Mutating a helical minibinder against cytidylate kinase

The target is a bacterial cytidylate kinase, with the sequence: MDRQLIISVGREFGSGGHVIAEALAERFHLALYDSNLLEHIAQEKNIDHGELKKFDEKPKNKLLSRTVRGYSSSAQENLANMQFEYLRKKAADGESFVVVGRCAETKLKDFPGLISFFILGDREKKAERVMQVYGVSKEEAIHMMEREDWERKTYHNYYCKGKWGDSRNYDFSINSSRLGIEGTIDILEGYVKTLANVCIHAKIKEKV

The starting binder is an 80-residue miniprotein, with the sequence: GVSEEDEEEYEKLRKKLNELFDEHDKAFDIFVEKTKNSSNPDDLKKFKKKLDELLDEMIKIFVEIQKLEEKFEDEDELES

Computed backbone of the complex, before any changes:
């Protein structure tokens, strides 16, 4: 009630980070903002979702080619900035939620209720998961992993000073291949609960 | 078709949107500072309202920009 909880989940492609984020949202009864962030914006503002979809979280060489008369601006950059400010507004309103990517560990770093995670995995284990989930060959899976992680890194590092996946930028970085996805969820849930207990004790002391 | 007026409006809207992002970023920083200094609830409510108003305006401008970009893309497709 008085304790805002925001969980940000950065992740490597194939690590199970999105599944982990979904599970944390379910266990803590929180809204989940992921690829549906544009849908939330569109619904809240009565905008057709299709108008926003094409500019979602992708690196674009077009950002470099769309400098017009000294202004560094593009549709992709404008969309990213709007999403950052939407998340900041939700956080300022006191909302609790889980967010996947979107530089949230950086953009929301000033909120004491933020807990930031980064999910990585062993290359072979990620490839096996991608093969199963997408029904692709190992060669295709590795290509997808390299492309998707390149896109995530490029996006993040364009909008943030900290480097994507650098453990210094997150409260807790974990390799999901060691415990598996379920074991990772259990550990991260415990981490969140432990921090919540610390906040409860600190608030009691402040009242005294 | 795409006119010079459309291109001028596009530039104007982009400039305005960038100004709104800057304003929101500054208002957000002030809001964060106020929460750290235990400001009274009325001050915090005022800044939340300001953030809401800026966000709404940013979204309106963004939608107008998207309408113009869609118009530009349709013209390019017809020409190709």
């Amino acid at each position: 009630m008085d304790r805002q909880l925001i969980i940000s989940v950065g992740r490597e492609f194939g690590s199970g980070g999105h599944v982990i984020a979904e599970a944390l949202a379910e266990r803590f009864h929180l809204a989940l903002y992921d690829s549906n962030l544009l849908e939330h914006i569109a619904q809240e503002k009565n905008i057709d979702h299709g108008e926003l979809k094409k500019f979602d979280e992708k690196p674009k060489n077009k950002l470099l080619s769309r400098t017009v008369r000294g202004y560094s601006s593009s549709a992709q950059e404008n969309l990213a900035n709007m999403q950052f400010e939407y998340l900041r507004k939700k956080a300022a309103d006191g909302e609790s939620f889980v967010v996947v990517g979107r530089c949230a560990e950086t953009k929301l770093k000033d909120f004491p209720g933020l807990i930031s995670f980064f999910i990585l995995g062993d290359r072979e284990k990620k490839a096996e998961r991608v093969m199963q989930v997408y029904g692709v060959s190992k060669e295709e899976a590795i290509h997808m992993m390299e492309r998707e992680d390149w896109e995530r890194k490029t996006y993040h590092n364009y909008y943030c000073k900290g480097k994507w996946g650098d453990s210094r930028n997150y409260d807790f970085s974990i390799n999901s291949s060691r415990l598996g996805i379920e074991g990772t969820i259990d550990i991260l849930e415990g981490y969140v609960k432990t921090l919540a207990n610390v906040c409860i004790h600190a608030k009691i002391k402040e009242k005294v | 078709g795409v006119s010079e007026e459309d291109e001028e409006e596009y530039e104007k809207l982009r400039k305005k949107l960038n100004e709104l992002f800057d304003e929101h970023d500054k208002a957000f920083d002030i809001f964060v500072e106020k929460t750290k200094n235990s400001s009274n609830p009325d001050d915090l409510k005022k800044f939340k309202k300001k953030l809401d108003e800026l966000l709404d305006e940013m979204i309106k401008i963004f939608v107008e920009i998207q309408k113009l970009e869609e118009k530009f893309e349709d013209e390019d497709e017809l020409e190709s």

The site is mostly helical. Target residues I41, I47, L52, F55, L79 and M82 form a hydrophobic patch, bordered by the charged K45, E85, R88 and K89. The binder's second helix lays I59 and F62 on this patch and makes salt bridges through D52 and D56. Its first helix runs L17, F21, H24 and F28 along the target from N78 to R88.

All structures and effects on binding described here are computed predictions, not measurements. Each design adds mutations to the parent, meaning the best binder so far.

Design 1 is I59N+Q66E+E73R, and the prediction is impaired binding to the target. All three positions lie on the second helix. In the parent, I59 rests against target I41, K45, I47 and M82, Q66 lies on target F55, and E73 has no lasting partner. The variant cannot be placed reliably on the target, so its contacts are unknown. A polar asparagine in largely nonpolar surroundings is a plausible cause, although the mutations are not separated. The starting binder remains the parent.

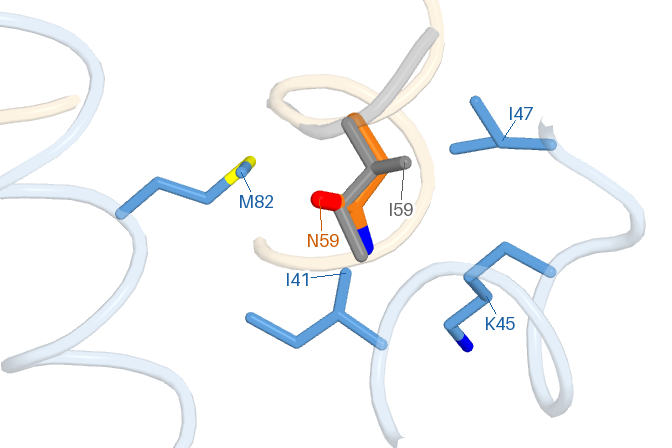
I59N laid onto the parent's pose, with the old side chain gray, the new one orange, and target I41, K45, I47 and M82 blue. Throughout, dashed lines are the polar contacts of just the one model drawn; some don't hold up in repeat predictions, and the text doesn't count them.

Design 2 is M58I, and the predicted result for binding is a gain. On the second helix, the methionine lies against target E85, whereas the isoleucine meets target M82. Binder F21 also picks up contact with target E85. The likely benefit is that a compact, less flexible hydrophobic side chain now has a nonpolar partner. M58I is carried forward.

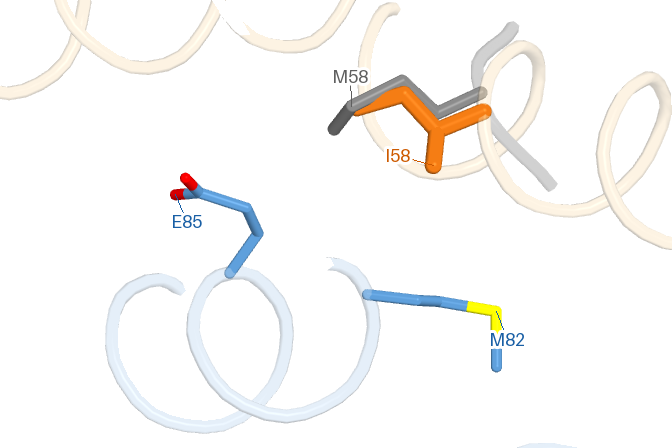
M58I beside target M82 and E85.

Design 3, the E7L variant, seems in the model to bind about as strongly as the parent. The glutamate, early in the first helix, has no steady contact, and the leucine only grazes target Y71. Binder F72 gains contact with that tyrosine while binder R14 leaves target S73. A hydrophobic residue this far out probably buries too little surface to matter, and it is not kept.

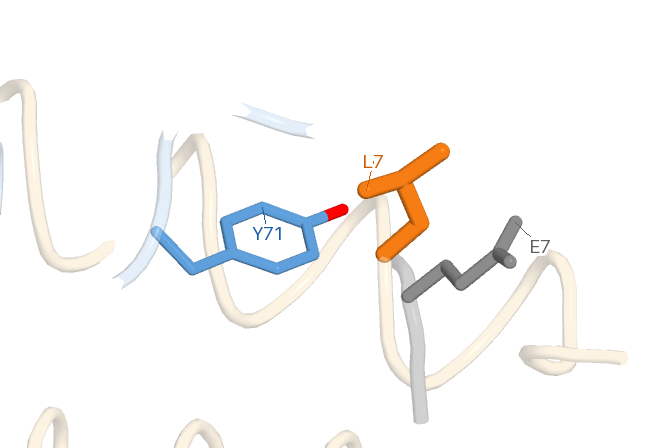
E7L beside target Y71.

Design 4 introduces L17F, after which the target is expected to be bound worse than by the parent. Both side chains reach from the first helix to target N78, so the ring finds no new partner. Elsewhere, binder F21 loses target M82, binder R14 loses target S73, and binder D52 comes near the like charge of target E44. The bulkier residue may shift the binder, at a cost that a new contact between binder F72 and target V68 does not repay. L17 stays.

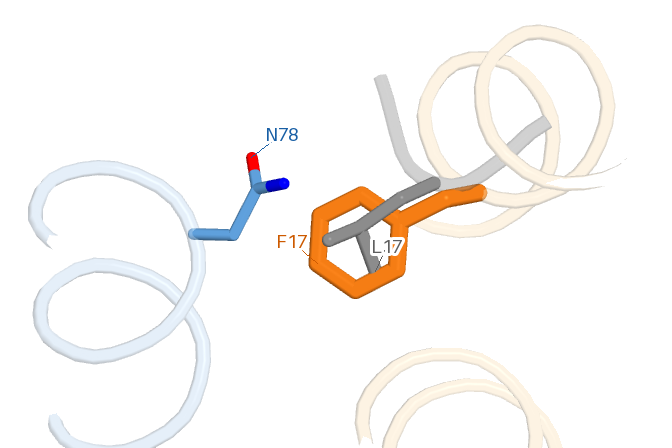
L17F beside target N78.

If the binder acquires E11L+F62Q, as in design 5, the complex is predicted to be less stable. In the parent, E11 on the first helix touches target Y71, while F62 on the second nestles among target L52, F55, N78, L79 and M82. The variant has no dependable bound structure. Exchanging that central ring for a polar amide is the likelier cause, though E11L may contribute. Both mutations are dropped.

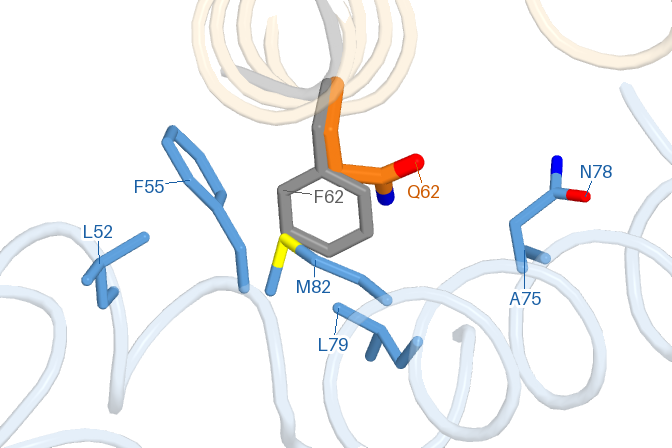
F62Q among target L52, F55, A75, N78, L79 and M82.

For design 6, F31I+I59W+F62H, the model gives greatly impaired binding. The parent's F31, on the first helix, lies on target A92, and its I59 and F62 cover the hydrophobic patch. How the variant would sit is uncertain. Tryptophan may be too large for position 59 and histidine too polar for position 62, but the loss cannot be assigned to any one mutation. The parent stands.

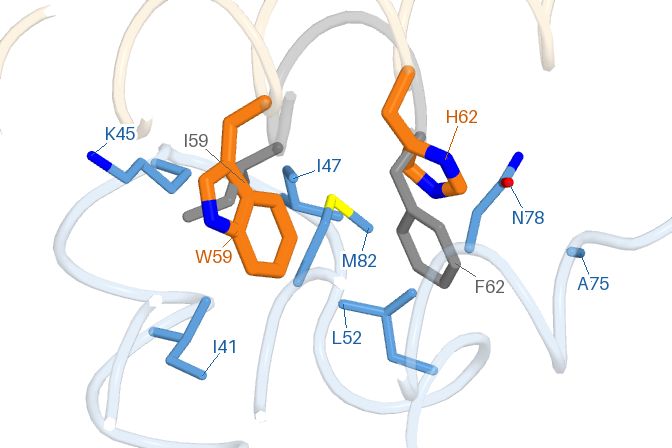
I59W+F62H among target I41, K45, I47, L52, A75, N78 and M82.

Design 7 is E11D, and the computed verdict on binding is no appreciable change. Aspartate keeps the charge but is one methylene shorter, and it only brushes target Y71, against which the glutamate packs. That peripheral contact therefore appears to be worth little. E11 is retained.

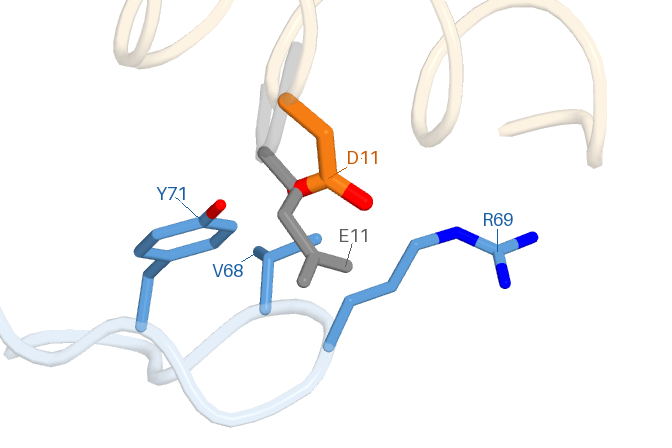
E11D near target V68, R69 and Y71.

Design 8, the Q66E+E70H variant, is predicted to bind about as strongly as the parent. On the second helix, E66 keeps the glutamine's contact with target F55 and adds target A75. Position 70 scarcely reaches target K54 with either side chain. Since Q66E is tolerated here, suspicion for design 1 falls more heavily on I59N. Neither mutation is adopted.

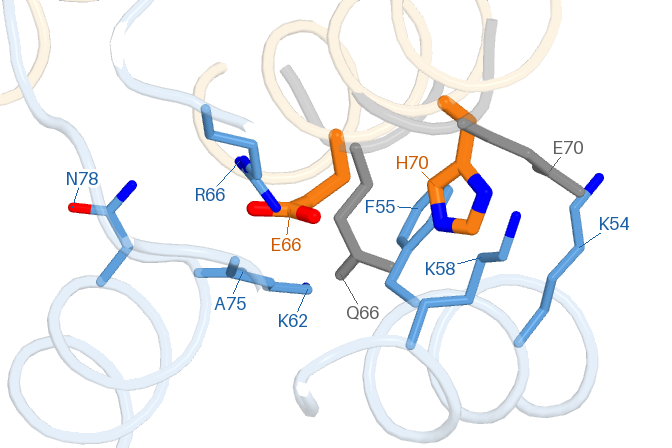
Q66E+E70H with target K54, F55, K58, K62, R66, A75 and N78.

Following E11F+F21Y+H24K in design 9, the target is expected to be bound less well than by the parent. Along the parent's first helix, E11 touches target Y71, F21 lies across target N81, M82 and E85, and H24 hydrogen bonds to that same glutamate. No trustworthy arrangement emerges for the variant. Lysine might seem a natural partner for target E85, but its charge, like the tyrosine's hydroxyl, could be costly to bury. The individual effects remain unresolved, and the set is discarded.

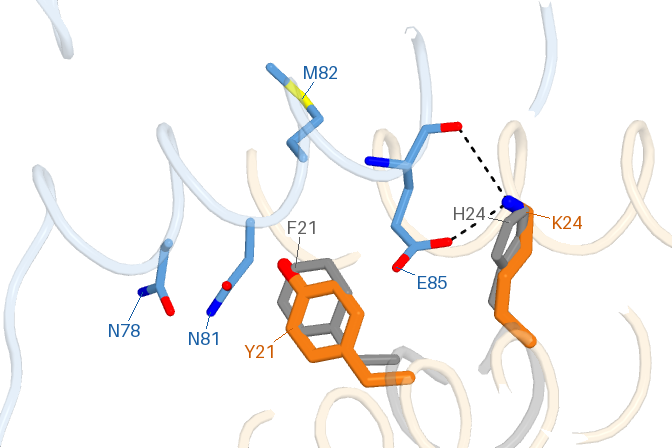
F21Y+H24K facing target N78, N81, M82 and E85.

With V32R+L51V in design 10, the modelled complex is less stable. On the first helix, V32 rests on target D110, whereas the arginine hydrogen bonds to that residue's backbone and lies against target F111. On the second helix, shortening L51 to valine removes its contact with target K89. Binder F28 gains target A92, but binder R14, D52 and I58 lose their packing on target S73, K89 and M82 respectively, and binder K48 approaches the like charge of target K89. The new hydrogen bond apparently cannot offset these scattered losses, so the parent is unchanged.

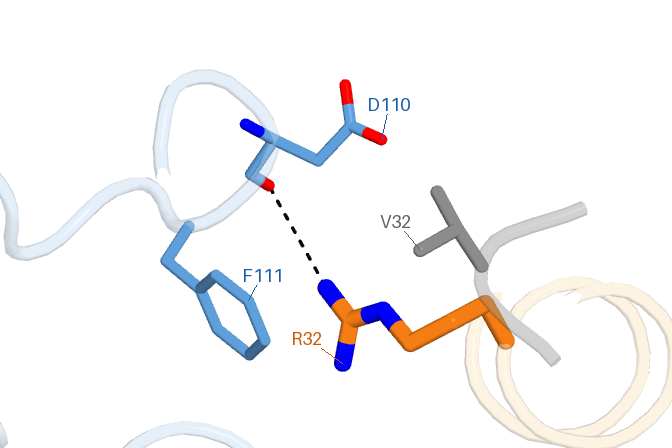
V32R beside target D110 and F111.

For design 11, H24F+A27V, the model gives greatly improved binding. Both positions are on the first helix. The phenylalanine gives up the histidine's hydrogen bond to target E85 but still packs against that residue, and position 27 has no steady target contact before or after. The contacts alone do not explain so large a gain. Perhaps the ring better covers the aliphatic part of the glutamate, or the more hydrophobic pair firms up the binder's own core. Both mutations pass into the new parent.

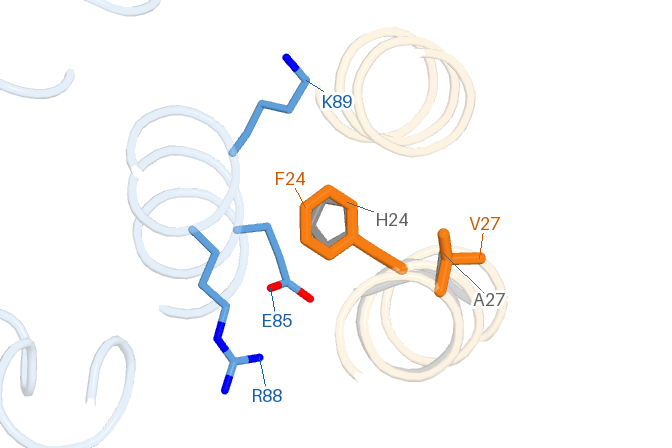
H24F+A27V near target E85, R88 and K89.

Design 12 is Y10F, and the predicted result is essentially no change in binding. Either ring reaches from the first helix to target Y71, which suggests that the binder's hydroxyl contributes little. The parent keeps Y10.

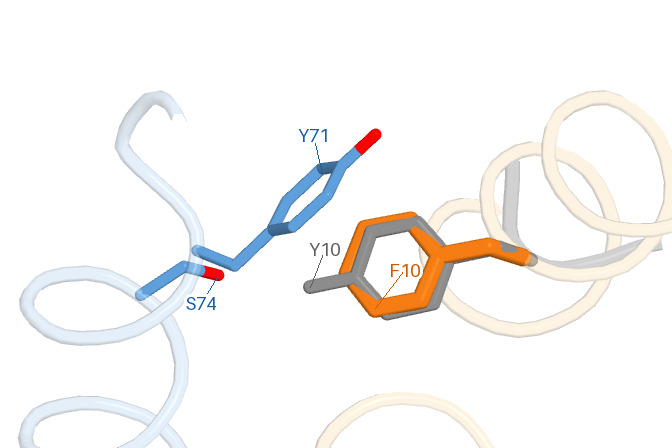
Y10F near target Y71 and S74.

Design 13, the N18A+K48R+Q66A variant, appears in the model to bind more strongly than the parent. N18A removes a glancing contact between the first helix and target N78. On the second helix, K48 only skims target K89, A92 and D93, whereas the arginine hydrogen bonds to the backbone of target A92. A66 still touches target F55, and binder F72 gains contact with target R66. The new hydrogen bond may help, as may alanine's strong preference for helices, but neither is tested alone. All three mutations are carried forward.

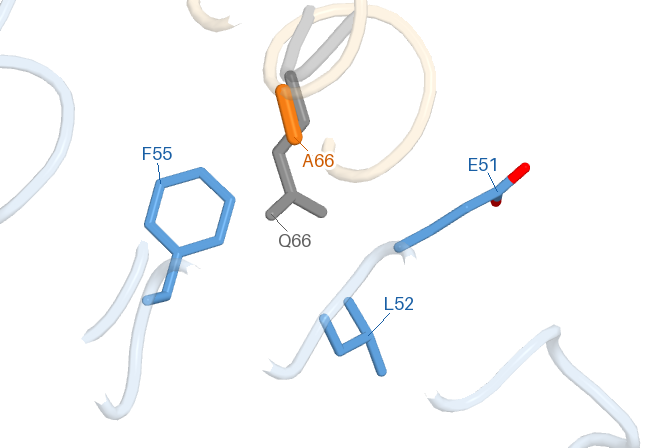
Q66A near target E51, L52 and F55.

After D22E+I59V in design 14, the target is expected to be bound about as well as by the parent. Position 22, on the first helix, stays clear of the target. V59 retains target K45, I47 and M82 but no longer reaches I41. Binder E11 and R14 gain contact with target Y71, while binder V63 and K67 lose, respectively, packing and a salt bridge with target E51. Position 59 thus seems to tolerate a slightly smaller side chain that remains branched and nonpolar. The pair is not kept.

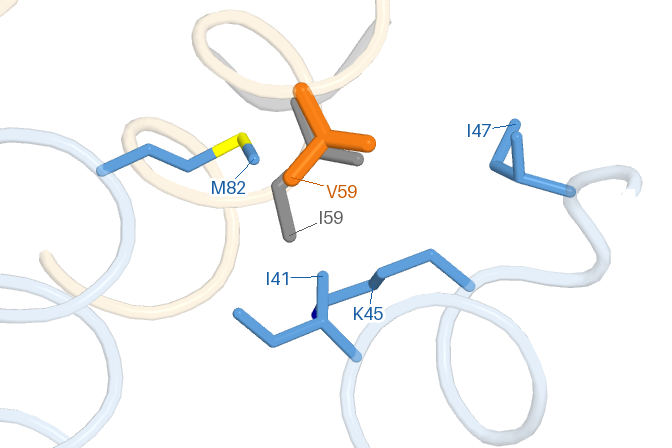
I59V among target I41, K45, I47 and M82.

If the binder takes on E7W+Y10F+D52E, as in design 15, the complex is predicted to be about as stable as before. Neither E7 nor Y10 steadily touches the target in this parent. W7 now lies on target V68 and R69, and F10 grazes V68. On the second helix, E52 still packs against target K89 but lacks the aspartate's salt bridges to target K45 and K89. Binder V63 and K67 also lose packing on target E51, and binder F72 leaves target R66. These changes may cancel, or each may be small. The parent is retained.

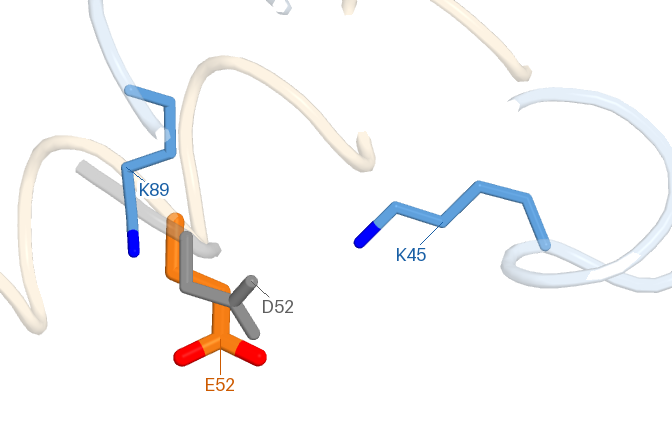
D52E with target K45 and K89.

For design 16, D52Q, the prediction is essentially unaltered binding. The neutral amide replaces the salt bridges to target K45 and K89 with a hydrogen bond to K89, against which it still packs. Binder L55, I59 and V63 lose contact with target K45, I47 and E51 respectively. The charge at position 52 appears dispensable, perhaps because water competes well for surface salt bridges. D52 stays.

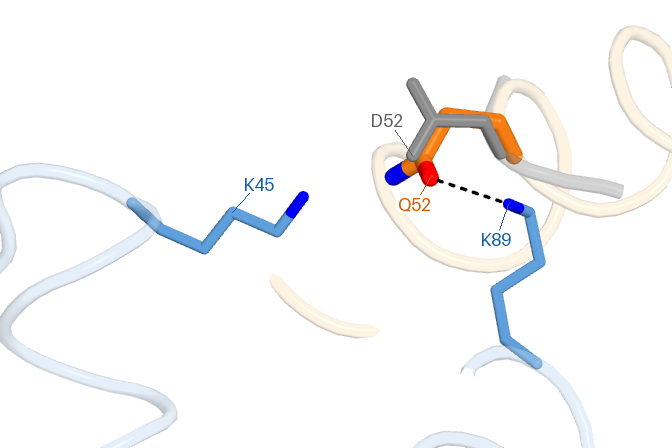
D52Q with target K45 and K89.

The best binder overall is design 13, which carries N18A+H24F+A27V+K48R+M58I+Q66A and is predicted, with a confidently modelled interface, to bind far better than the starting design. Its sequence is: GVSEEDEEEYEKLRKKLAELFDEFDKVFDIFVEKTKNSSNPDDLKKFRKKLDELLDEIIKIFVEIAKLEEKFEDEDELES

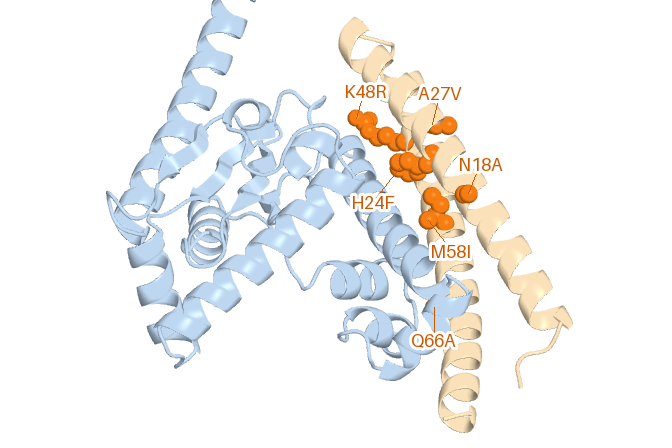
The final complex, with the target pale blue, the binder pale orange, and side chains that differ from the start as orange spheres.

Against this target, the predictions favor a hydrophobic face spread over both binder helices. On the second helix, they favor phenylalanine at 62 in the patch around target L52, F55, L79 and M82, isoleucine or valine at 59, and isoleucine at 58 against target M82, with binder L51 and L55 extending the face to target K89. On the first helix, they favor leucine at 17 and phenylalanines at 21 and 24 along target N78 to E85. The largest predicted gain comes from F24 together with V27.

At the rim, the preferred binder has R48 reaching the backbone of target A92, accompanied by alanines at 18 and 66. It also pairs D25, D56, K67 and E70 with target R88, K45, E51 and K54 respectively, although the value of these salt bridges is not isolated. Position 52 accepts an acid or an amide, and changes at 7, 10 and 11 bring no predicted gain. The predictions argue against a bulky ring at 17 and, less certainly because the mutations come in groups, against polar residues at 59 or 62, tryptophan at 59, tyrosine at 21 with lysine at 24, and arginine at 32 with a shortened side chain at 51.